# Antibody recognition of a helix and its flanking loops on a NUDIX protein

A glutamine projects from a helix near the C-terminus of the target, a bacterial NUDIX domain-containing protein. Together with charged neighbours, a small hydrophobic patch and nearby loops, it forms the site facing a designed antibody Fv.

Target sequence: MVARLNRLRWRLSRPLTVGVRLILVKGHAVLLIKHSYGRHWYLPGGGVKKGETLEEAARREALEEVGAMLGPLRLFGVYSNFIEHKSDHVVVFACEEFTLTPTRTREIEAVRSFDLDHLPDDLSPGTRRRLQEYLAGGPPAAGNW

Starting Fv: VH: QVQLQESGPGLVAPSQSLSITCTVSGFSLANSVINWVRQPPGKGLEWLGMIILDEKTYYNSALKSRLSISKDNSKSQVFLKMNSLHTDDTARYYCARQGKNKLEYWGQGTTLTVSS VL: DIVLTQSPASLSASVGETVTITCRASGNIDKRLAWYQQKQGKSPQLLVYSASNLADGVPSRFSGSGSGTQYSLKINSLQPEDFGSYYCQHVYSWPNTFGGGTKLEIK

Structure prediction before any mutation:
């Protein structure tokens, strides 16, 4: 019901949104999330709110979704994602220094660390692309999600 | 156990083309970054290029007009192709899997000799 | 392209000595540097990554250090199995160039 109403609104308004995603790596492991109704593992993150800088959004989403208090952020890349009737642009930060606290959230079914040498087969395609780019190194990128 | 194994033609004539195959096992090629590196006899290591998901590739700038890297995830194979071969392309060719800031897993290498 | 200048190109030393190999980058590589050992006829083997982290199974007599453009590999109390060639490599930008190598020979 709500999902169908939102798709109808999107057909009419054609929203343009900005989100952030986080590559959180400590040692050899990356921290990933699985949503309550998702099939895949994703990078933590979410939408940027009005009046919020991109870095503020990244720090808020890290704390809310995985209970992470982040150290220095590094711009990793900016990616475009064109979904049915919606244009979504994703700013990705990497962070290799953070602390975890216990957290509870309704939207997140699981938070788990994965060895970068043994990533799961059920990564979302965008997450898989970003993690391979992370391993490859190089300057900040712009491209498609 | 992670393994990479290179195979190639061994001997080719100048001006011809080369194809070397890296066959991998013990990990998902689809989730991995693979590099190619060569070593001429008695000389140092030379980075050739890499391939990641969606067949995005990066090449040694001096060689990129002659190089092509591709892969087949279903066969667990990565391919290095090089055209317009010179005798200077004589070398041992390695594939390696990249981790964070490292090339931890290497194949044994395969020797290519370019000679008339 | 970032160029790595490795020195010395060759080095003779005795078992039990301490040696240092240096790697200088033409631009900042932010500690994204690895060291490899290659014995004659063998594939390179990772020793150090991220400038100072020892790879699994590498003896503690090896150590890496450095930041910015200046990096070193130190080998304390050389053993017979340490003789061979050593290479640095950066993974900061593309191409991921190697240093020219250092050949470590028994005196």
């Amino acid at each position: 019901m709500v999902a169908r109403l939102n798709r109808l609104r999107w057909r009419l308004s054609r929203p343009l949104t900005v989100g952030v995603r986080l590559i959180l790596v400590k040692g050899h492991a990356v921290l990933l999330i699985k949503h309550s109704y998702g099939r895949h593992w994703y990078l933590p993150g979410g939408g940027v709110k009005k009046g919020e800088t991109l870095e503020e959004a990244a720090r808020r989403e890290a704390l809310e979704e995985v209970g992470a208090m982040l150290g220095p952020l590094r711009l990793f890349g900016v990616y475009s994602n064109f979904i049915e009737h919606k244009s979504d642009h994703v700013v990705v930060f990497a962070c290799e220094e953070f602390t975890l606290t216990p957290t509870r959230t309704r939207e997140i079914e699981a938070v788990r660390s994965f060895d970068l040498d043994h990533l799961p087969d059920d990564l979302s395609p965008g997450t898989r692309r970003r993690l391979q780019e992370y391993l490859a190194g190089g300057p900040p990128a712009a491209g498609n999600w | 156990q992670v393994q990479l194994q290179e195979s190639g033609p061994g001997l080719v004539a100048p001006s011809q083309s080369l194809s070397i195959t890296c066959t991998v096992s013990g990990f998902s090629l689809a989730n991995s970054v693979i590099n190619w590196v060569r070593q001429p006899p008695g000389k140092g290591l030379e980075w050739l290029g890499m391939i990641i998901l969606d067949e995005k590739t990066y090449y040694n700038s001096a060689l990129k007009s002659r190089l092509s890297i591709s892969k087949d995830n279903s066969k667990s194979q990565v391919f290095l192709k090089m055209n317009s071969l010179h005798t200077d392309d004589t070398a041992r060719y390695y594939c390696a899997r990249q981790g964070k800031n490292k090339l931890e897993y290497w194949g044994q290498g395969t020797t290519l000799t370019v000679s008339s | 392209d970032i160029v790595l200048t490795q020195s010395p190109a060759s080095l003779s030393a005795s078992v039990g000595e301490t040696v240092t190999i240096t790697c200088r980058a033409s631009g900042n590589i932010d500690k994204r540097l690895a060291w490899y050992q290659q014995k004659q006829g063998k594939s390179p083997q990772l020793l150090v990554y991220s400038a100072s982290n020892l790879a699994d199974g590498v003896p503690s007599r090896f150590s890496g250090s450095g930041s910015g453009t200046q990096y070193s590999l130190k080998i304390n109390s050389l053993q017979p199995e340490d003789f061979g060639s050593y290479y640095c490599q950066h993974v900061y930008s593309w191409p991921n160039t190697f240093g020219g190598g250092t050949k470590l020979e028994i005196k």

All structures and binding effects here are computed predictions that only experiments could confirm. Numbering is sequential along each chain. Antibody residues are marked VH or VL, and unmarked residues belong to the target. Each round tests one mutation against the reference, the best design so far.

## CDR-H3 and CDR-L3

The first round makes VH R97->E, replacing an arginine that hydrogen-bonds to the backbone of D117. The mutation is predicted to be strongly deleterious, and the starting Fv remains the reference. The variant cannot be placed reliably on the target, probably because glutamate removes a hydrogen-bond donor and brings a negative charge toward an aspartate.

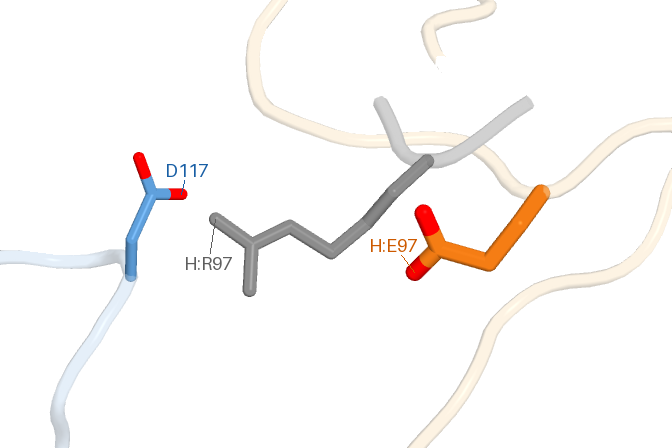
VH R97->E beside D117, with the old side chain gray, the new one orange and target residues blue. The close-ups each come from a single predicted structure, whose polar contacts are dashed; the text follows the consensus of the predictions, so the two can differ.

VL Y92->F removes the hydroxyl from a residue whose backbone hydrogen-bonds to that of G138. The predicted effect is neutral, so tyrosine stays. Phenylalanine keeps the same bond, as expected of a contact between main chains.

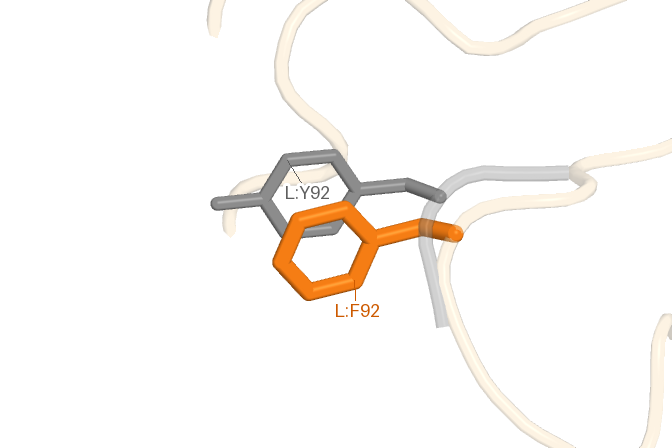
VL Y92->F, with no target residue near enough to be drawn.

VH G99->L adds a branched side chain where glycine only grazes D117 and L135. It is predicted to be strongly deleterious and is discarded. No dependable model of the complex emerges. There may be no room for leucine, or the loop may need a backbone shape that favors glycine.

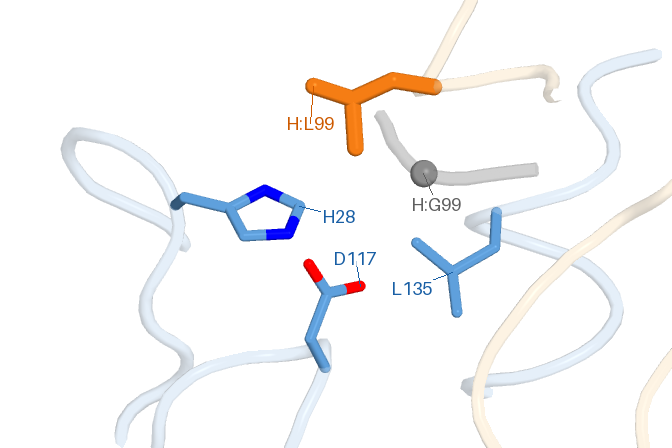
VH G99->L with H28, D117 and L135.

VH Q98->N shortens a residue that hydrogen-bonds to the backbone of L135. This is predicted to be beneficial, and the variant becomes the reference. Asparagine preserves the bond, while VH L53 gains contact with Q132. However, VH K56 loses its salt bridge to E133, and VL W94 its hydrogen bond to the A136 backbone. The shorter amide may let the loops settle differently against the helix, but these mixed changes do not clearly explain the gain.

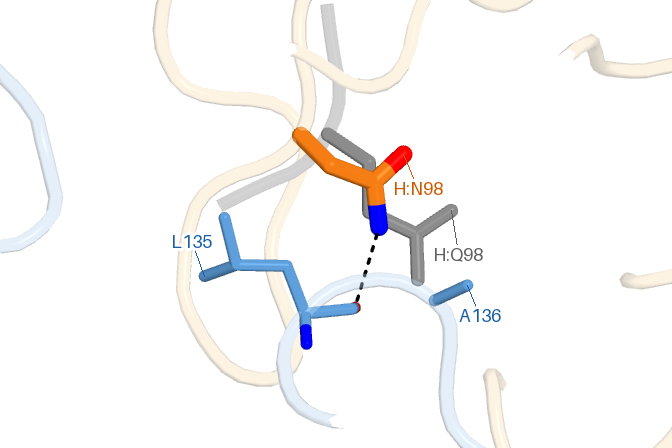
VH Q98->N with L135 and A136.

The next round, VH G99->Y, puts an aromatic ring at the glycine that brushes D117 and L135. The prediction is strongly deleterious, and glycine is retained. As with leucine, the binding geometry is uncertain, suggesting that this position tolerates neither aliphatic nor aromatic bulk.

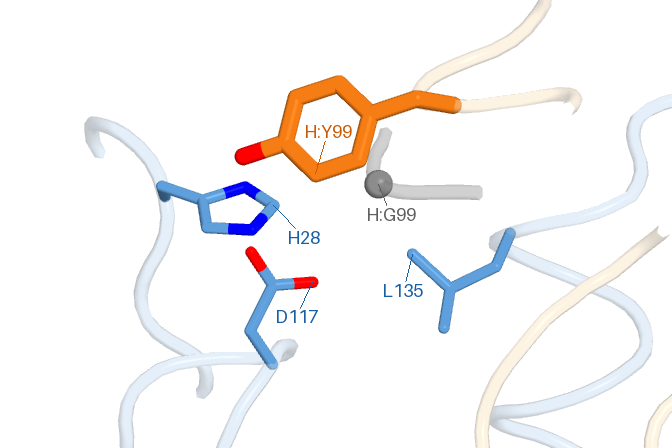
VH G99->Y with H28, D117 and L135.

## CDR-H1 and CDR-H3 along the helix and preceding loop

In the reference, VH N31 hydrogen-bonds to the backbone of P120. Lengthening and charging it through VH N31->E is predicted to be strongly deleterious, so asparagine stays. The model finds no trustworthy arrangement. A plausible reason is that a carboxylate cannot donate a hydrogen bond to a backbone carbonyl, and nearby D121 may also repel it.

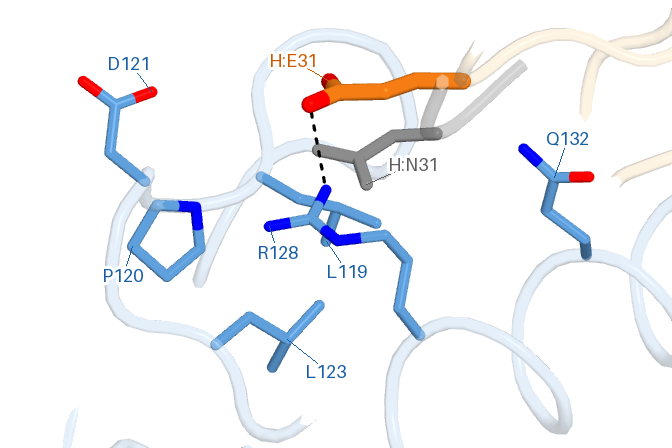
VH N31->E among L119, P120, D121, L123, R128 and Q132.

VH Y105->A removes a ring that makes only glancing contact with D117. The mutation is predicted to be neutral and is not kept. Alanine has no persistent contact with the target, so the ring appears to contribute little.

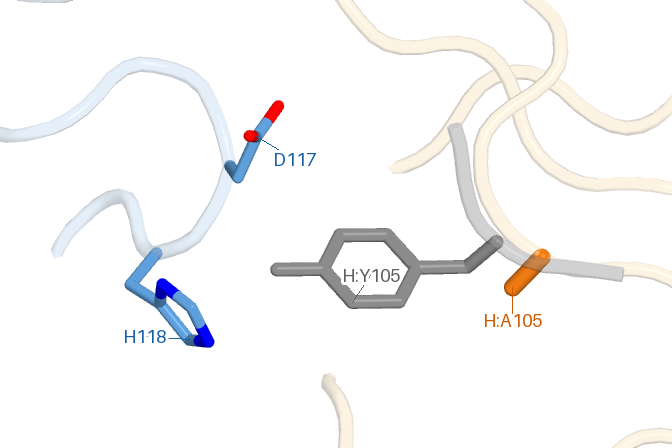
VH Y105->A near D117 and H118.

VH N98->T exchanges the asparagine bonded to the L135 backbone for a small, branched alcohol. The predicted outcome is neutral, leaving asparagine in place. Threonine rests against L135 without the hydrogen bond, while the VH A30 backbone gains a bond to R128 and VH K100 meets V25. These additions may offset the loss.

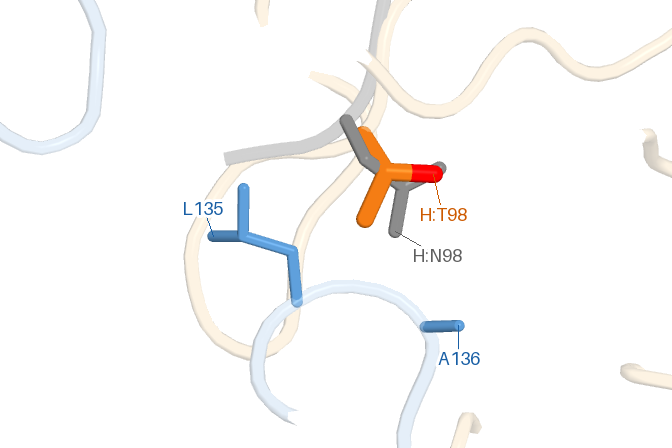
VH N98->T with L135 and A136.

VH V33 lies against Q132 and A136 on the helix. Enlarging it through VH V33->F is predicted to be strongly deleterious, and the reference stands. The complex can no longer be modelled with confidence, perhaps because the ring is too large for the space between loop and helix.

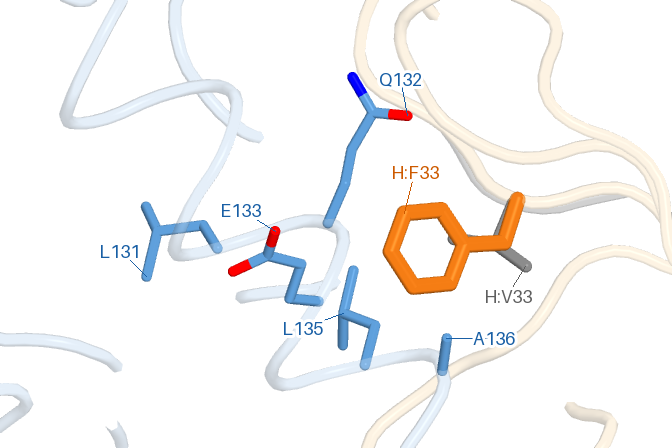
VH V33->F laid onto the reference pose, with L131, Q132, E133, L135 and A136.

VH G26->E introduces an acid at a position with no lasting target contact. It is predicted to be neutral and is not carried forward. Glutamate just reaches H118 and probably remains mostly in solvent, where its charge costs little.

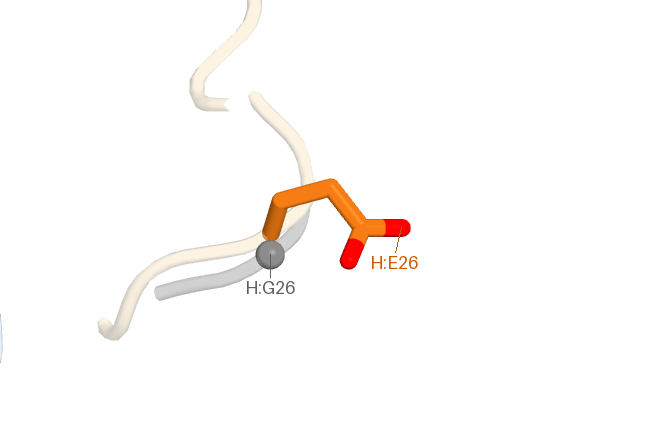
VH G26->E, with no target residue within drawing range.

VH V33->A trims the valine that sits against Q132 and A136. This is predicted to be strongly deleterious, so valine remains. No reliable pose results, and alanine may simply leave a gap. Taken with the phenylalanine round, the result suggests that the position needs a closely matched volume.

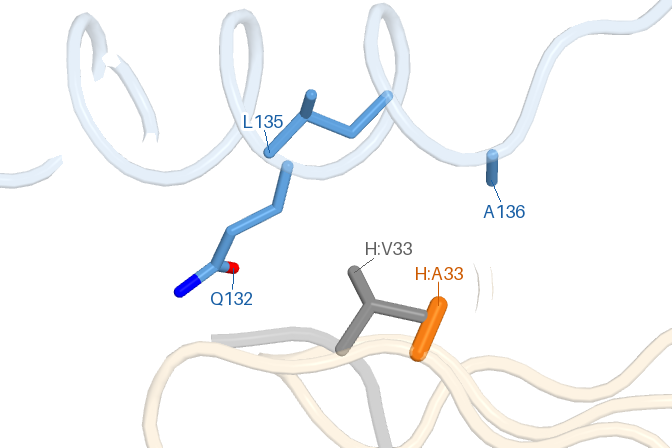
VH V33->A with Q132, L135 and A136.

VH R97->N replaces an arginine that now lies against D117, hydrogen-bonds to its backbone and forms a salt bridge with its side chain. The mutation is predicted to be strongly deleterious and is dropped. Its placement on the target is uncertain. Since an uncharged amide also fares badly, repulsion alone is unlikely to account for this position's sensitivity. Arginine's positive charge, its reach, or both seem to matter.

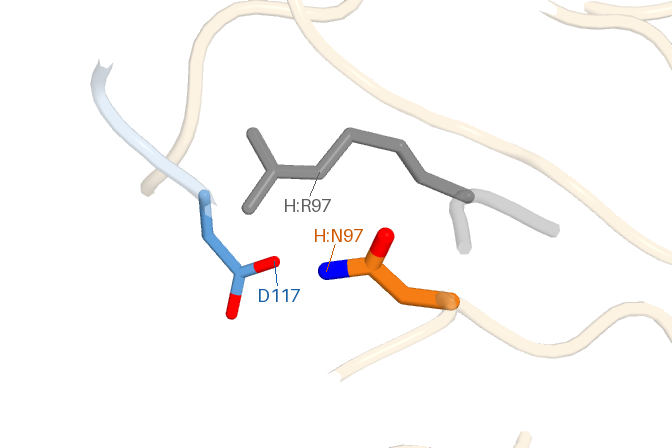
VH R97->N beside D117.

## The VL framework and CDR-H2

VL Y49->W enlarges a framework ring that touches H28 and hydrogen-bonds to it. The predicted effect is neutral, and tyrosine is kept. Tryptophan loses the bond but lies against G27 and H28, while VH K100 gains contacts with V25 and L116. Broader packing may compensate for the missing polar interaction.

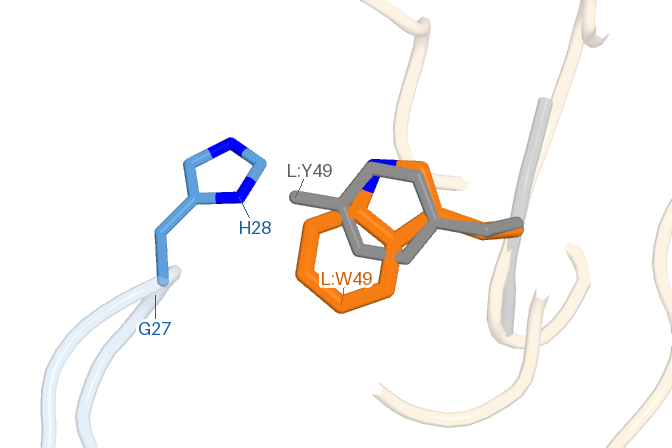
VL Y49->W with G27 and H28.

VH L53->N puts an amide in place of a leucine that contacts R129, Q132 and E133 and hydrogen-bonds to Q132 through its backbone. It is predicted to be strongly beneficial and gives a new reference. Asparagine retains only the R129 contact, but the backbones of VH S32 and VH I52 now bond to Q132, and VH I52 also packs against it. VH R97 loses its packing and backbone bond with D117 while keeping the salt bridge. A polar residue may suit this charged stretch of helix better than leucine, allowing the neighbouring loops to close around Q132.

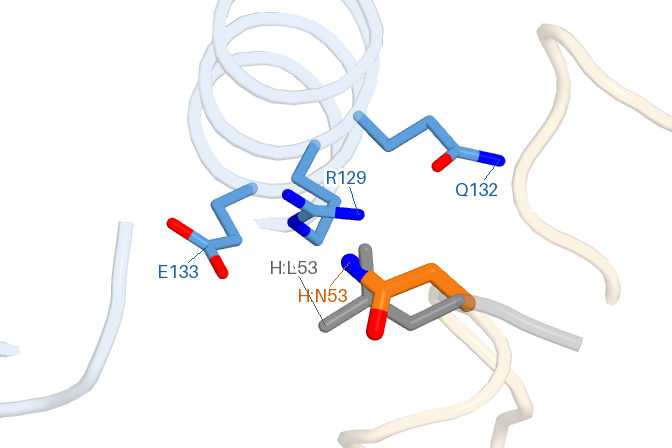
VH L53->N with R129, Q132 and E133.

## The interface as a whole

The best design carries VH Q98->N and VH L53->N and is predicted to be a large improvement on the starting Fv.

Final Fv: VH: QVQLQESGPGLVAPSQSLSITCTVSGFSLANSVINWVRQPPGKGLEWLGMIINDEKTYYNSALKSRLSISKDNSKSQVFLKMNSLHTDDTARYYCARNGKNKLEYWGQGTTLTVSS VL: DIVLTQSPASLSASVGETVTITCRASGNIDKRLAWYQQKQGKSPQLLVYSASNLADGVPSRFSGSGSGTQYSLKINSLQPEDFGSYYCQHVYSWPNTFGGGTKLEIK

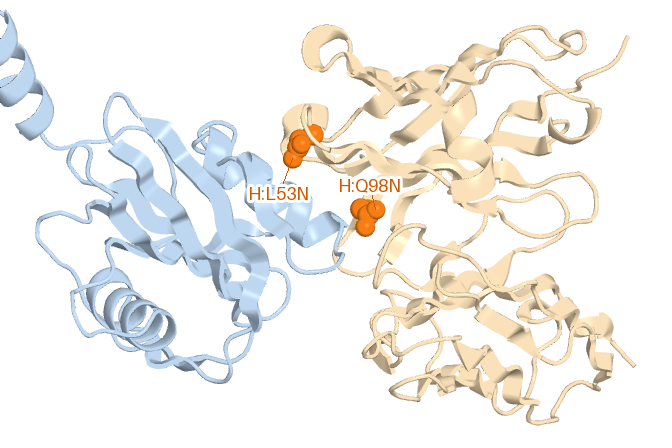
The final complex, with the target pale blue, the antibody pale orange and side chains that differ from the start as orange spheres.

The predictions favor a binder that surrounds Q132 with backbone hydrogen bonds from VH A30, VH S32 and VH I52, and covers A136 with the hydrophobic side chains of VH V33, VH M50 and VH I52. Asparagine is preferred at VH 31 against the P120 loop, at VH 53 beside R129, and at VH 98 by the L135 backbone, where threonine does about as well. Positive side chains meet the target's acids, VH R97 at D117 and VH K56 at E133, although only the arginine is tested. Either aromatic tried serves at VL 49 and VL 92, while VH 26 and VH 105 appear permissive.

The models argue against losing the arginine at VH 97, adding bulk at VH G99, placing glutamate at VH 31, or making VH V33 much larger or smaller.